# Trials of a minibinder against a Bacteroidota CinA C-terminal domain-containing protein

The target was a CinA C-terminal domain-containing protein from Bacteroidota.

Target sequence: MKQKANELIRRMQTDGLTLVLAESMTCGLAAMKLSSCIGVSDVLTASVVCYTPEAKMQLLNVKQTSIQRYTCESTEITHQMVLNLSKLVKANIYAAVTGLASSNGSETKDKPVGTVFYAIRYRNKTHDFRKVFRGSPLEIKKKAAVGLFTLILNLIREEG

Starting minibinder: SNSLTIEKERQENLVMVTLTITTPKGKNKAILILAAKKDKDVDVKVLFDPEKGKILALEIKIS

Co-folded model of the target and the binder:
Amino acid sequence: MKQKANELIRRMQTDGLTLVLAESMTCGLAAMKLSSCIGVSDVLTASVVCYTPEAKMQLLNVKQTSIQRYTCESTEITHQMVLNLSKLVKANIYAAVTGLASSNGSETKDKPVGTVFYAIRYRNKTHDFRKVFRGSPLEIKKKAAVGLFTLILNLIREEG
Amino acid sequence: SNSLTIEKERQENLVMVTLTITTPKGKNKAILILAAKKDKDVDVKVLFDPEKGKILALEIKIS
């Protein structure tokens, strides 16, 4: 976790890139890990923690009908969160994370506990990702945060 | 009617800004987490729509 966070911050600082996060299931953990890195104040503009459906609707303008149709833990909602985040705050890279760290009733055979959805917006393109992690609720949240840093770093390397 | 409250709290190099939207049905919160050294101040300005109870824009300044 520390190594990947430092690697991301160093690369973004070198490239002059800023980052805004919308965190649901990680509940601020991604931002807290980044905050321990030298140079973070040049990179992380903010992390917006929107845990409840109501917070997503009121603060990130996620549509209630979309939540009813797809659930909060979905590619569609995570994609909507990152698009709306990009309308609220100015940055180079936007990322959102939702998922199931523990049982909450929305899990299915194809969306088990440990399923994490990412959306990353960079250079006016939005990239969606899905991962499944194993572990306790806290372990899943930690793995989700590392996964986020890894995916952002890979996109920067691929897009140049 | 709907209202917005902004509360700022610092712990070392981490600043937490709580945005609370109060509606007739209750309160809903989001937390902004920012990294700012102890000698820097964080100012957050929010464009808020009181009729819809929604945040339209955020401006974050660290100085």
């Amino acid at each position: 976790m520390k190594q990947k966070a430092n690697e991301l911050i160093r690369r973004m600082q070198t490239d002059g890139l800023t980052l805004v996060l919308a965190e649901s299931m990680t509940c601020g953990l991604a931002a807290m890990k980044l905050s321990s890195c030298i140079g973070v104040s040049d990179v992380l503009t903010a992390s917006v923690v929107c845990y409840t459906p109501e917070a997503k609707m009121q603060l990130l303008n996620v549509k209630q009908t979309s939540i009813q149709r797809y659930t909060c833990e979905s590619t569609e909602i995570t994609h909507q969160m990152v698009l709306n985040l990009s309308k609220l705050v100015k940055a180079n890279i936007y990322a959102a994370v939702t998922g199931l760290a523990s049982s909450n009733g929305s899990e299915t055979k194809d969306k088990p506990v440990g399923t994490v959805f990412y959306a990353i917006r960079y250079r006016n393109k939005t990239h969606d990702f899905r991962k499944v992690f194993r572990g306790s609720p806290l372990e899943i949240k930690k793995k989700a945060a590392v996964g986020l840093f890894t995916l952002i770093l890979n996109l920067i390397r691929e897009e140049g | 009617s709907n209202s917005l409250t902004i509360e700022k709290e610092r712990q070392e190099n981490l600043v937490m800004v709580t945005l609370t939207i109060t509606t007739p049905k209750g309160k809903n919160k989001a937390i902004l987490i920012l990294a700012a050294k102890k000698d820097k101040d964080v100012d957050v300005k929010v464009l808020f729509d009181p009729e819809k109870g929604k945040i339209l824009a955020l401006e974050i300044k660290i100085s």

All structures and binding effects described here were predicted by computation, and none was measured.

## Trial 1: p.Ala35Asp

The p.Ala35Asp variant was predicted to bind far less tightly than the template, meaning the best design so far, here the starting one. Binder Ala35, in the third strand, had rested against target Val40. With aspartate, no reliable complex emerged, perhaps because a charge was costly beside that hydrophobic side chain.

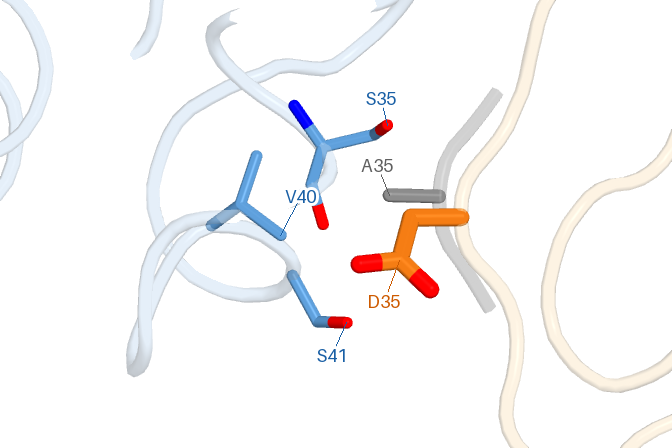
Binder p.Ala35Asp near target Ser35, Val40 and Ser41, with the old side chain gray, the new one orange and target residues blue. Only one of the repeated predictions is pictured each time, with dashes for its possible hydrogen bonds; the text follows the consensus of the predictions, so the two can differ.

## Trial 2: p.Leu58Glu

The p.Leu58Glu variant was a much worse predicted binder than the template. In the binder's fifth strand, Leu58 had made a backbone hydrogen bond with target Leu88 and lain against Val89. Glutamate left the binding mode uncertain, suggesting that this greasy patch also rejected a carboxylate.

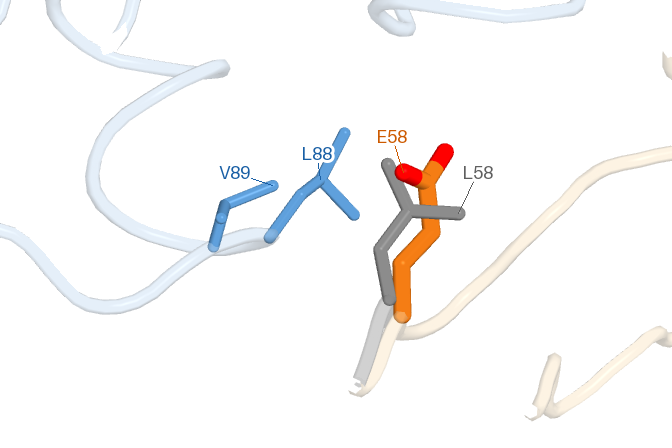
Binder p.Leu58Glu beside target Leu88 and Val89.

## Trial 3: p.Ile62Lys

The computed outcome for p.Ile62Lys was a large gain. Ile62, near the binder's C-terminus, had no lasting contact, whereas lysine hydrogen-bonded to the backbone of target Ser41 and Leu44. Its long, amine-tipped side chain probably reached carbonyls that isoleucine could not satisfy. Binder Asn13 also gained a bond to target Ser35, while Ile55 lost one to target Asn61. This variant became the template.

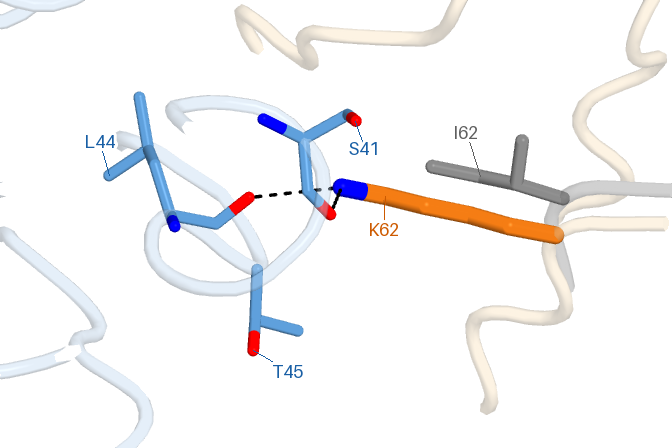
Binder p.Ile62Lys with target Ser41, Leu44 and Thr45.

## Trial 4: p.Ile55Leu

The p.Ile55Leu variant was expected to bind more strongly than the template. Leucine kept the fifth strand's contact with target Leu59 but gave up a backbone bond with Gln58. Binder Gly53 and Lys54 gained bonds to target Gln58 and Met57, respectively, so moving the side-chain branch may have let the strand settle better. The replacement was carried forward alongside Lys62.

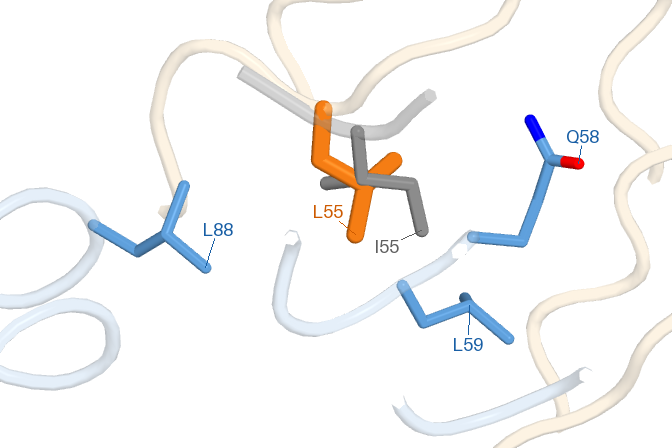
Binder p.Ile55Leu among target Gln58, Leu59 and Leu88.

## Trial 5: p.Leu14Ala

With p.Leu14Ala, predicted binding weakened. From the binder's second strand, Leu14 had covered target Met32 and Ser35, which alanine was presumably too short to reach. The salt bridge from binder Lys37 to target Asp42 also disappeared.

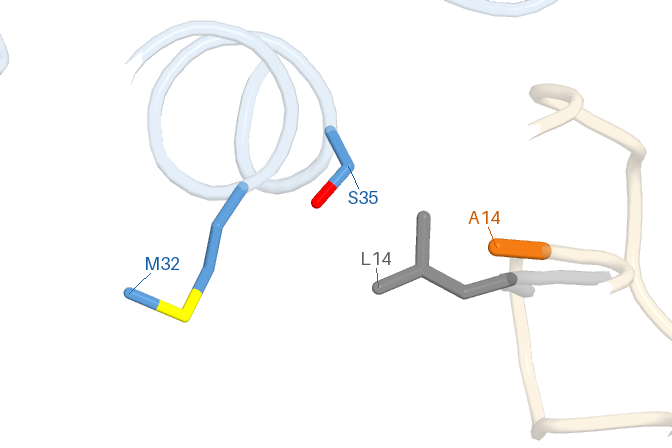
Binder p.Leu14Ala opposite target Met32 and Ser35.

## Trial 6: p.Ile31Phe

The modelled p.Ile31Phe complex was less tight than the template's. Binder residue 31 kept its backbone pairing with target Val49, but the ring added no packing. Its bulk may have shifted the binder, since the Lys37 salt bridge and the contact of binder Ile21 with target Leu59 were lost.

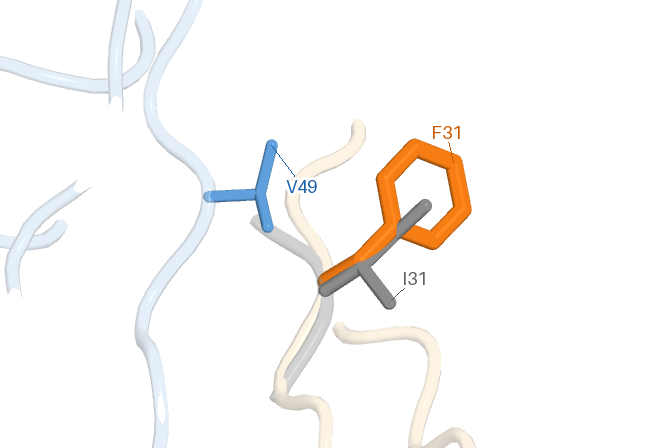
Binder p.Ile31Phe next to target Val49.

## Trial 7: p.Lys29Leu

The p.Lys29Leu variant was predicted to be a far poorer binder than the template. Lys29, in the binder's third strand, had only grazed target Ala55 and Leu59, and leucine grazed Ala55 alone. The Lys37 salt bridge and Gly53 bond vanished, but the small local change did not explain so large a loss.

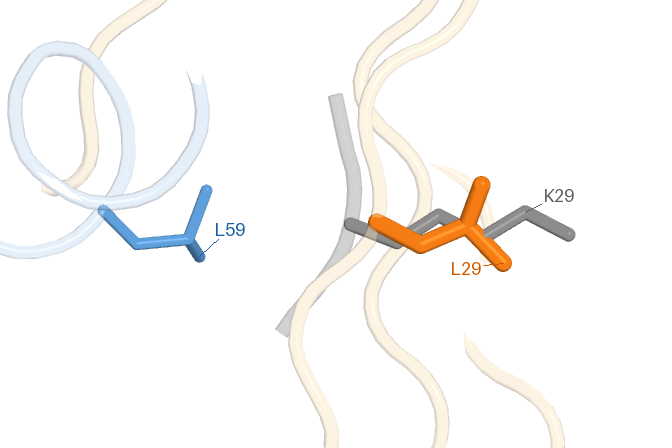
Binder p.Lys29Leu near target Leu59.

## Trial 8: p.Lys29Leu and p.Phe48Gln

Pairing p.Lys29Leu with p.Phe48Gln gave a large predicted loss against the template. Phe48, in the binder's fourth strand, had no persistent target contact, yet the double variant could not be placed reliably. Leu29 had already fared badly alone, so the contribution of Gln48 was unclear.

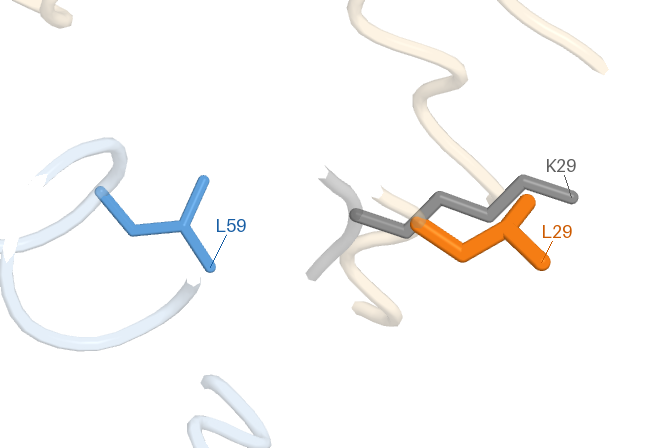
Binder p.Lys29Leu in the double variant, near target Leu59.

## Trial 9: p.Lys29Ala

Binding of the p.Lys29Ala variant was expected to be about on par with the template, which stayed in place. Alanine brushed target Ala55 and Leu59 as lysine had. The charge thus seemed dispensable, and the earlier penalty probably reflected something about leucine, such as its branched shape.

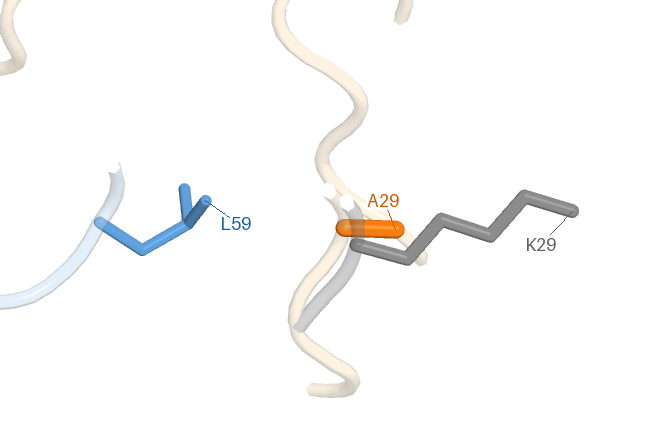
Binder p.Lys29Ala near target Leu59.

## Trial 10: p.Lys52Gln

With p.Lys52Gln, computed binding declined. Lys52, in a binder loop, had lightly touched target Gln58, while glutamine made no steady contact. Neighbouring Gly53 lost its bond to Gln58, so the lysine may have helped to position this loop.

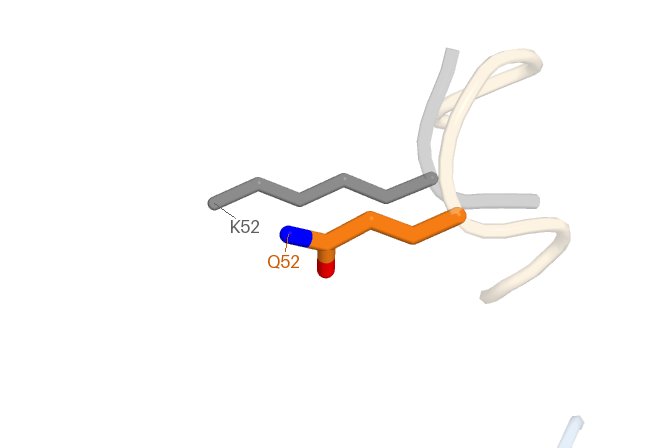
Binder p.Lys52Gln, with no target residue close enough to draw.

## Trial 11: p.Leu34Phe and p.Lys52Leu

The complex carrying p.Leu34Phe and p.Lys52Leu was predicted to be much weaker than the template's. Binder Phe34 lay on target Ala46 just as leucine had, gaining no new partner. Leu52, like Gln52, lost touch with target Gln58, and the Gly53 bond went again. Either replacement could have contributed.

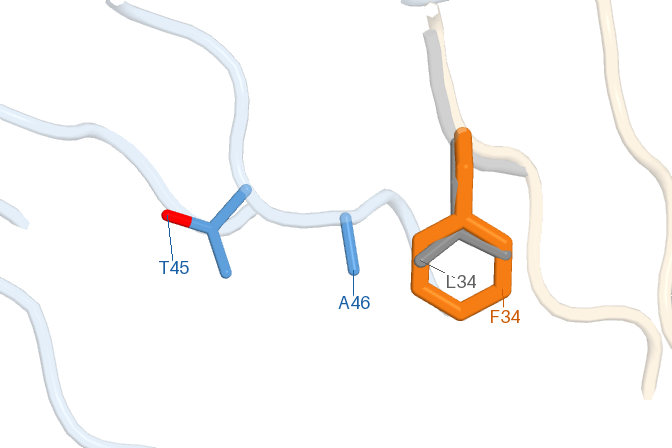
Binder p.Leu34Phe beside target Thr45 and Ala46.

## Trial 12: p.Leu56Val

The p.Leu56Val variant was a worse predicted binder than the template. Binder Leu56 had skimmed target Lys87 and Leu88, but the shorter valine reached only Leu88. Gly53 and Lys54 lost their bonds to target Gln58 and Met57, hinting that this peripheral leucine helped seat the fifth strand.

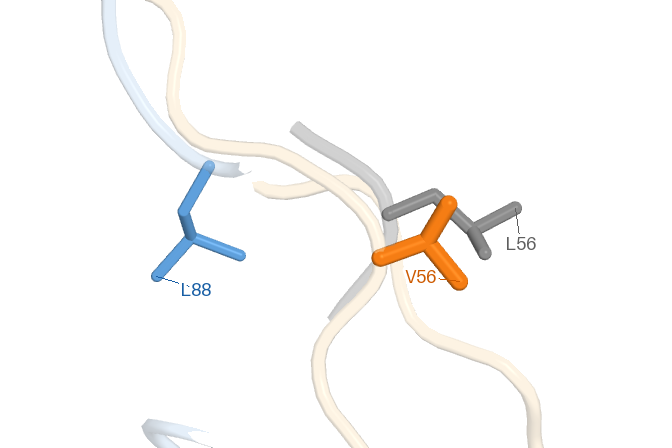
Binder p.Leu56Val next to target Leu88.

## Trial 13: p.Ile21Tyr

The computed outcome for p.Ile21Tyr was a heavy loss. Ile21, in the binder's second strand, had nestled against target Gln58 and Leu59. Tyrosine added a hydrogen bond to Gln58 but abandoned Leu59, and binder Asn28 came off target Glu54 and Gln58. The polar bond apparently could not repay the lost packing.

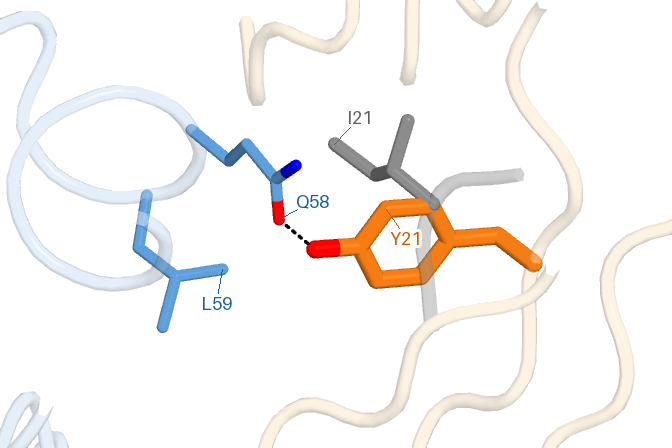
Binder p.Ile21Tyr with target Gln58 and Leu59.

## Trial 14: p.Leu19Val and p.Ile31Leu

The variant with p.Leu19Val and p.Ile31Leu was expected to bind more weakly than the template. Binder Leu31 added packing to its backbone bond with target Val49, but Val19 lost leucine's faint contact with target Leu59. Ile21 also left Leu59, so poorer coverage there may have mattered, though neither replacement was tried alone.

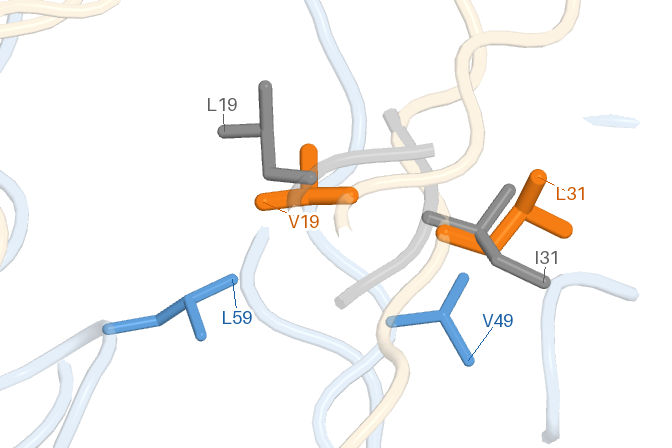
Binder p.Ile31Leu and p.Leu19Val near target Val49 and Leu59.

## Trial 15: p.Leu55Trp

With p.Leu55Trp, predicted binding fell sharply. Where binder Leu55 had pressed only on target Leu59, tryptophan also reached Val48 and Leu88 and hydrogen-bonded to the Leu59 backbone. However, the Lys37 salt bridge and the Lys54 bond to target Met57 broke, as though the indole had wedged the partners apart.

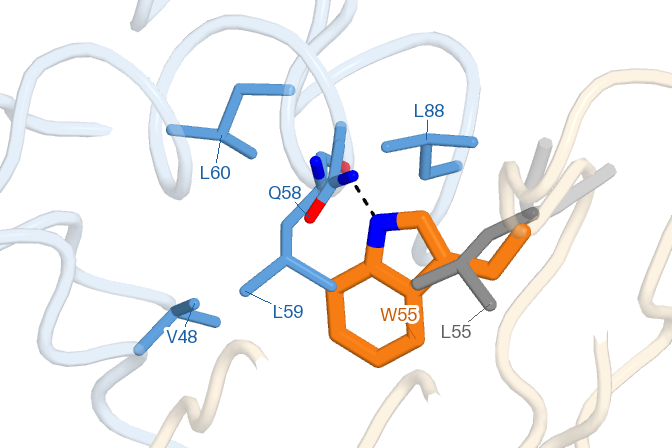
Binder p.Leu55Trp among target Val48, Gln58, Leu59, Leu60 and Leu88.

## Trial 16: p.Gly53Ile and p.Leu58Val

The modelled complex with p.Gly53Ile and p.Leu58Val was far less tight than the template's. Binder Val58 preserved the contacts with target Leu88 and Val89, while Ile53 traded glycine's backbone bond to target Gln58 for packing. Glycine's conformational freedom may have been needed, but the two effects were not separated.

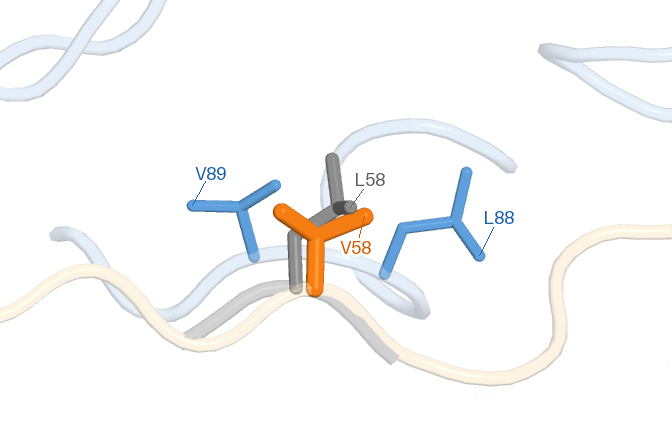
Binder p.Leu58Val beside target Leu88 and Val89.

## Trial 17: p.Ala35Pro and p.Ala36Val

The variant with p.Ala35Pro and p.Ala36Val was a better predicted binder than the template. Binder Pro35 kept alanine's contacts with target Val40 and Ser41 and added Leu44, while Val36, in the following loop, still only brushed Ser41. Binder Lys62 gained packing on target Thr45, although Asn13 and Leu14 left target Ser35. Proline's compact nonpolar ring plausibly suited this site, but the gain belonged to the pair, and both were kept.

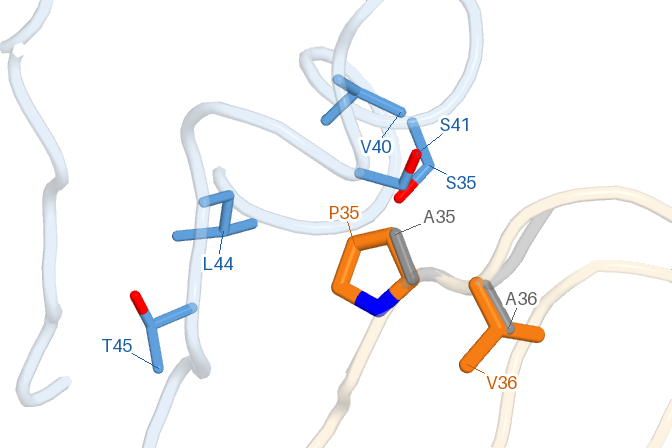
Binder p.Ala35Pro and p.Ala36Val near target Ser35, Val40, Ser41, Leu44 and Thr45.

## The final design

The best design combined p.Ile62Lys, p.Ile55Leu, p.Ala35Pro and p.Ala36Val. It was predicted to bind far better than the start, with a confidently modelled interface.

Final sequence: SNSLTIEKERQENLVMVTLTITTPKGKNKAILILPVKKDKDVDVKVLFDPEKGKLLALEIKKS

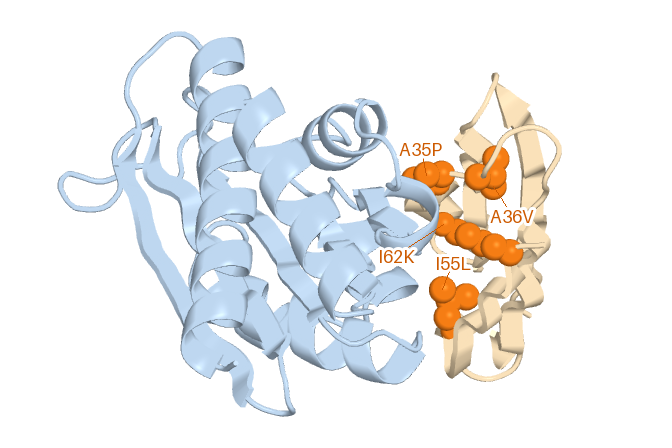
The final complex, with the target pale blue, the binder pale orange and side chains that differ from the start as orange spheres.

## What the target wants

The predictions favored a binder that paired backbones through Ile31 and Ile33 with target Val49 and Ser47, and through Leu58 with target Leu88. Around these bonds they favored moderately sized nonpolar side chains: binder Leu14 on target Met32, Ile21 and Leu55 on Leu59, and a compact residue at 35, best as Pro35 with Val36, against Val40 and Leu44.

The preferred polar contacts came from binder Lys62 to the target backbone at Ser41 and Leu44, Lys37 to Asp42, Gly53 to Gln58 and Lys54 to Met57. Binder Lys52 and Leu56 were worth keeping despite their slight contacts.

The predictions disfavored acidic residues at binder positions 35 and 58, aromatic rings at 21, 31 and 55, alanine at 14, and leucine at 29, where lysine or alanine served. Extra local contacts generally did not pay when those elsewhere came undone.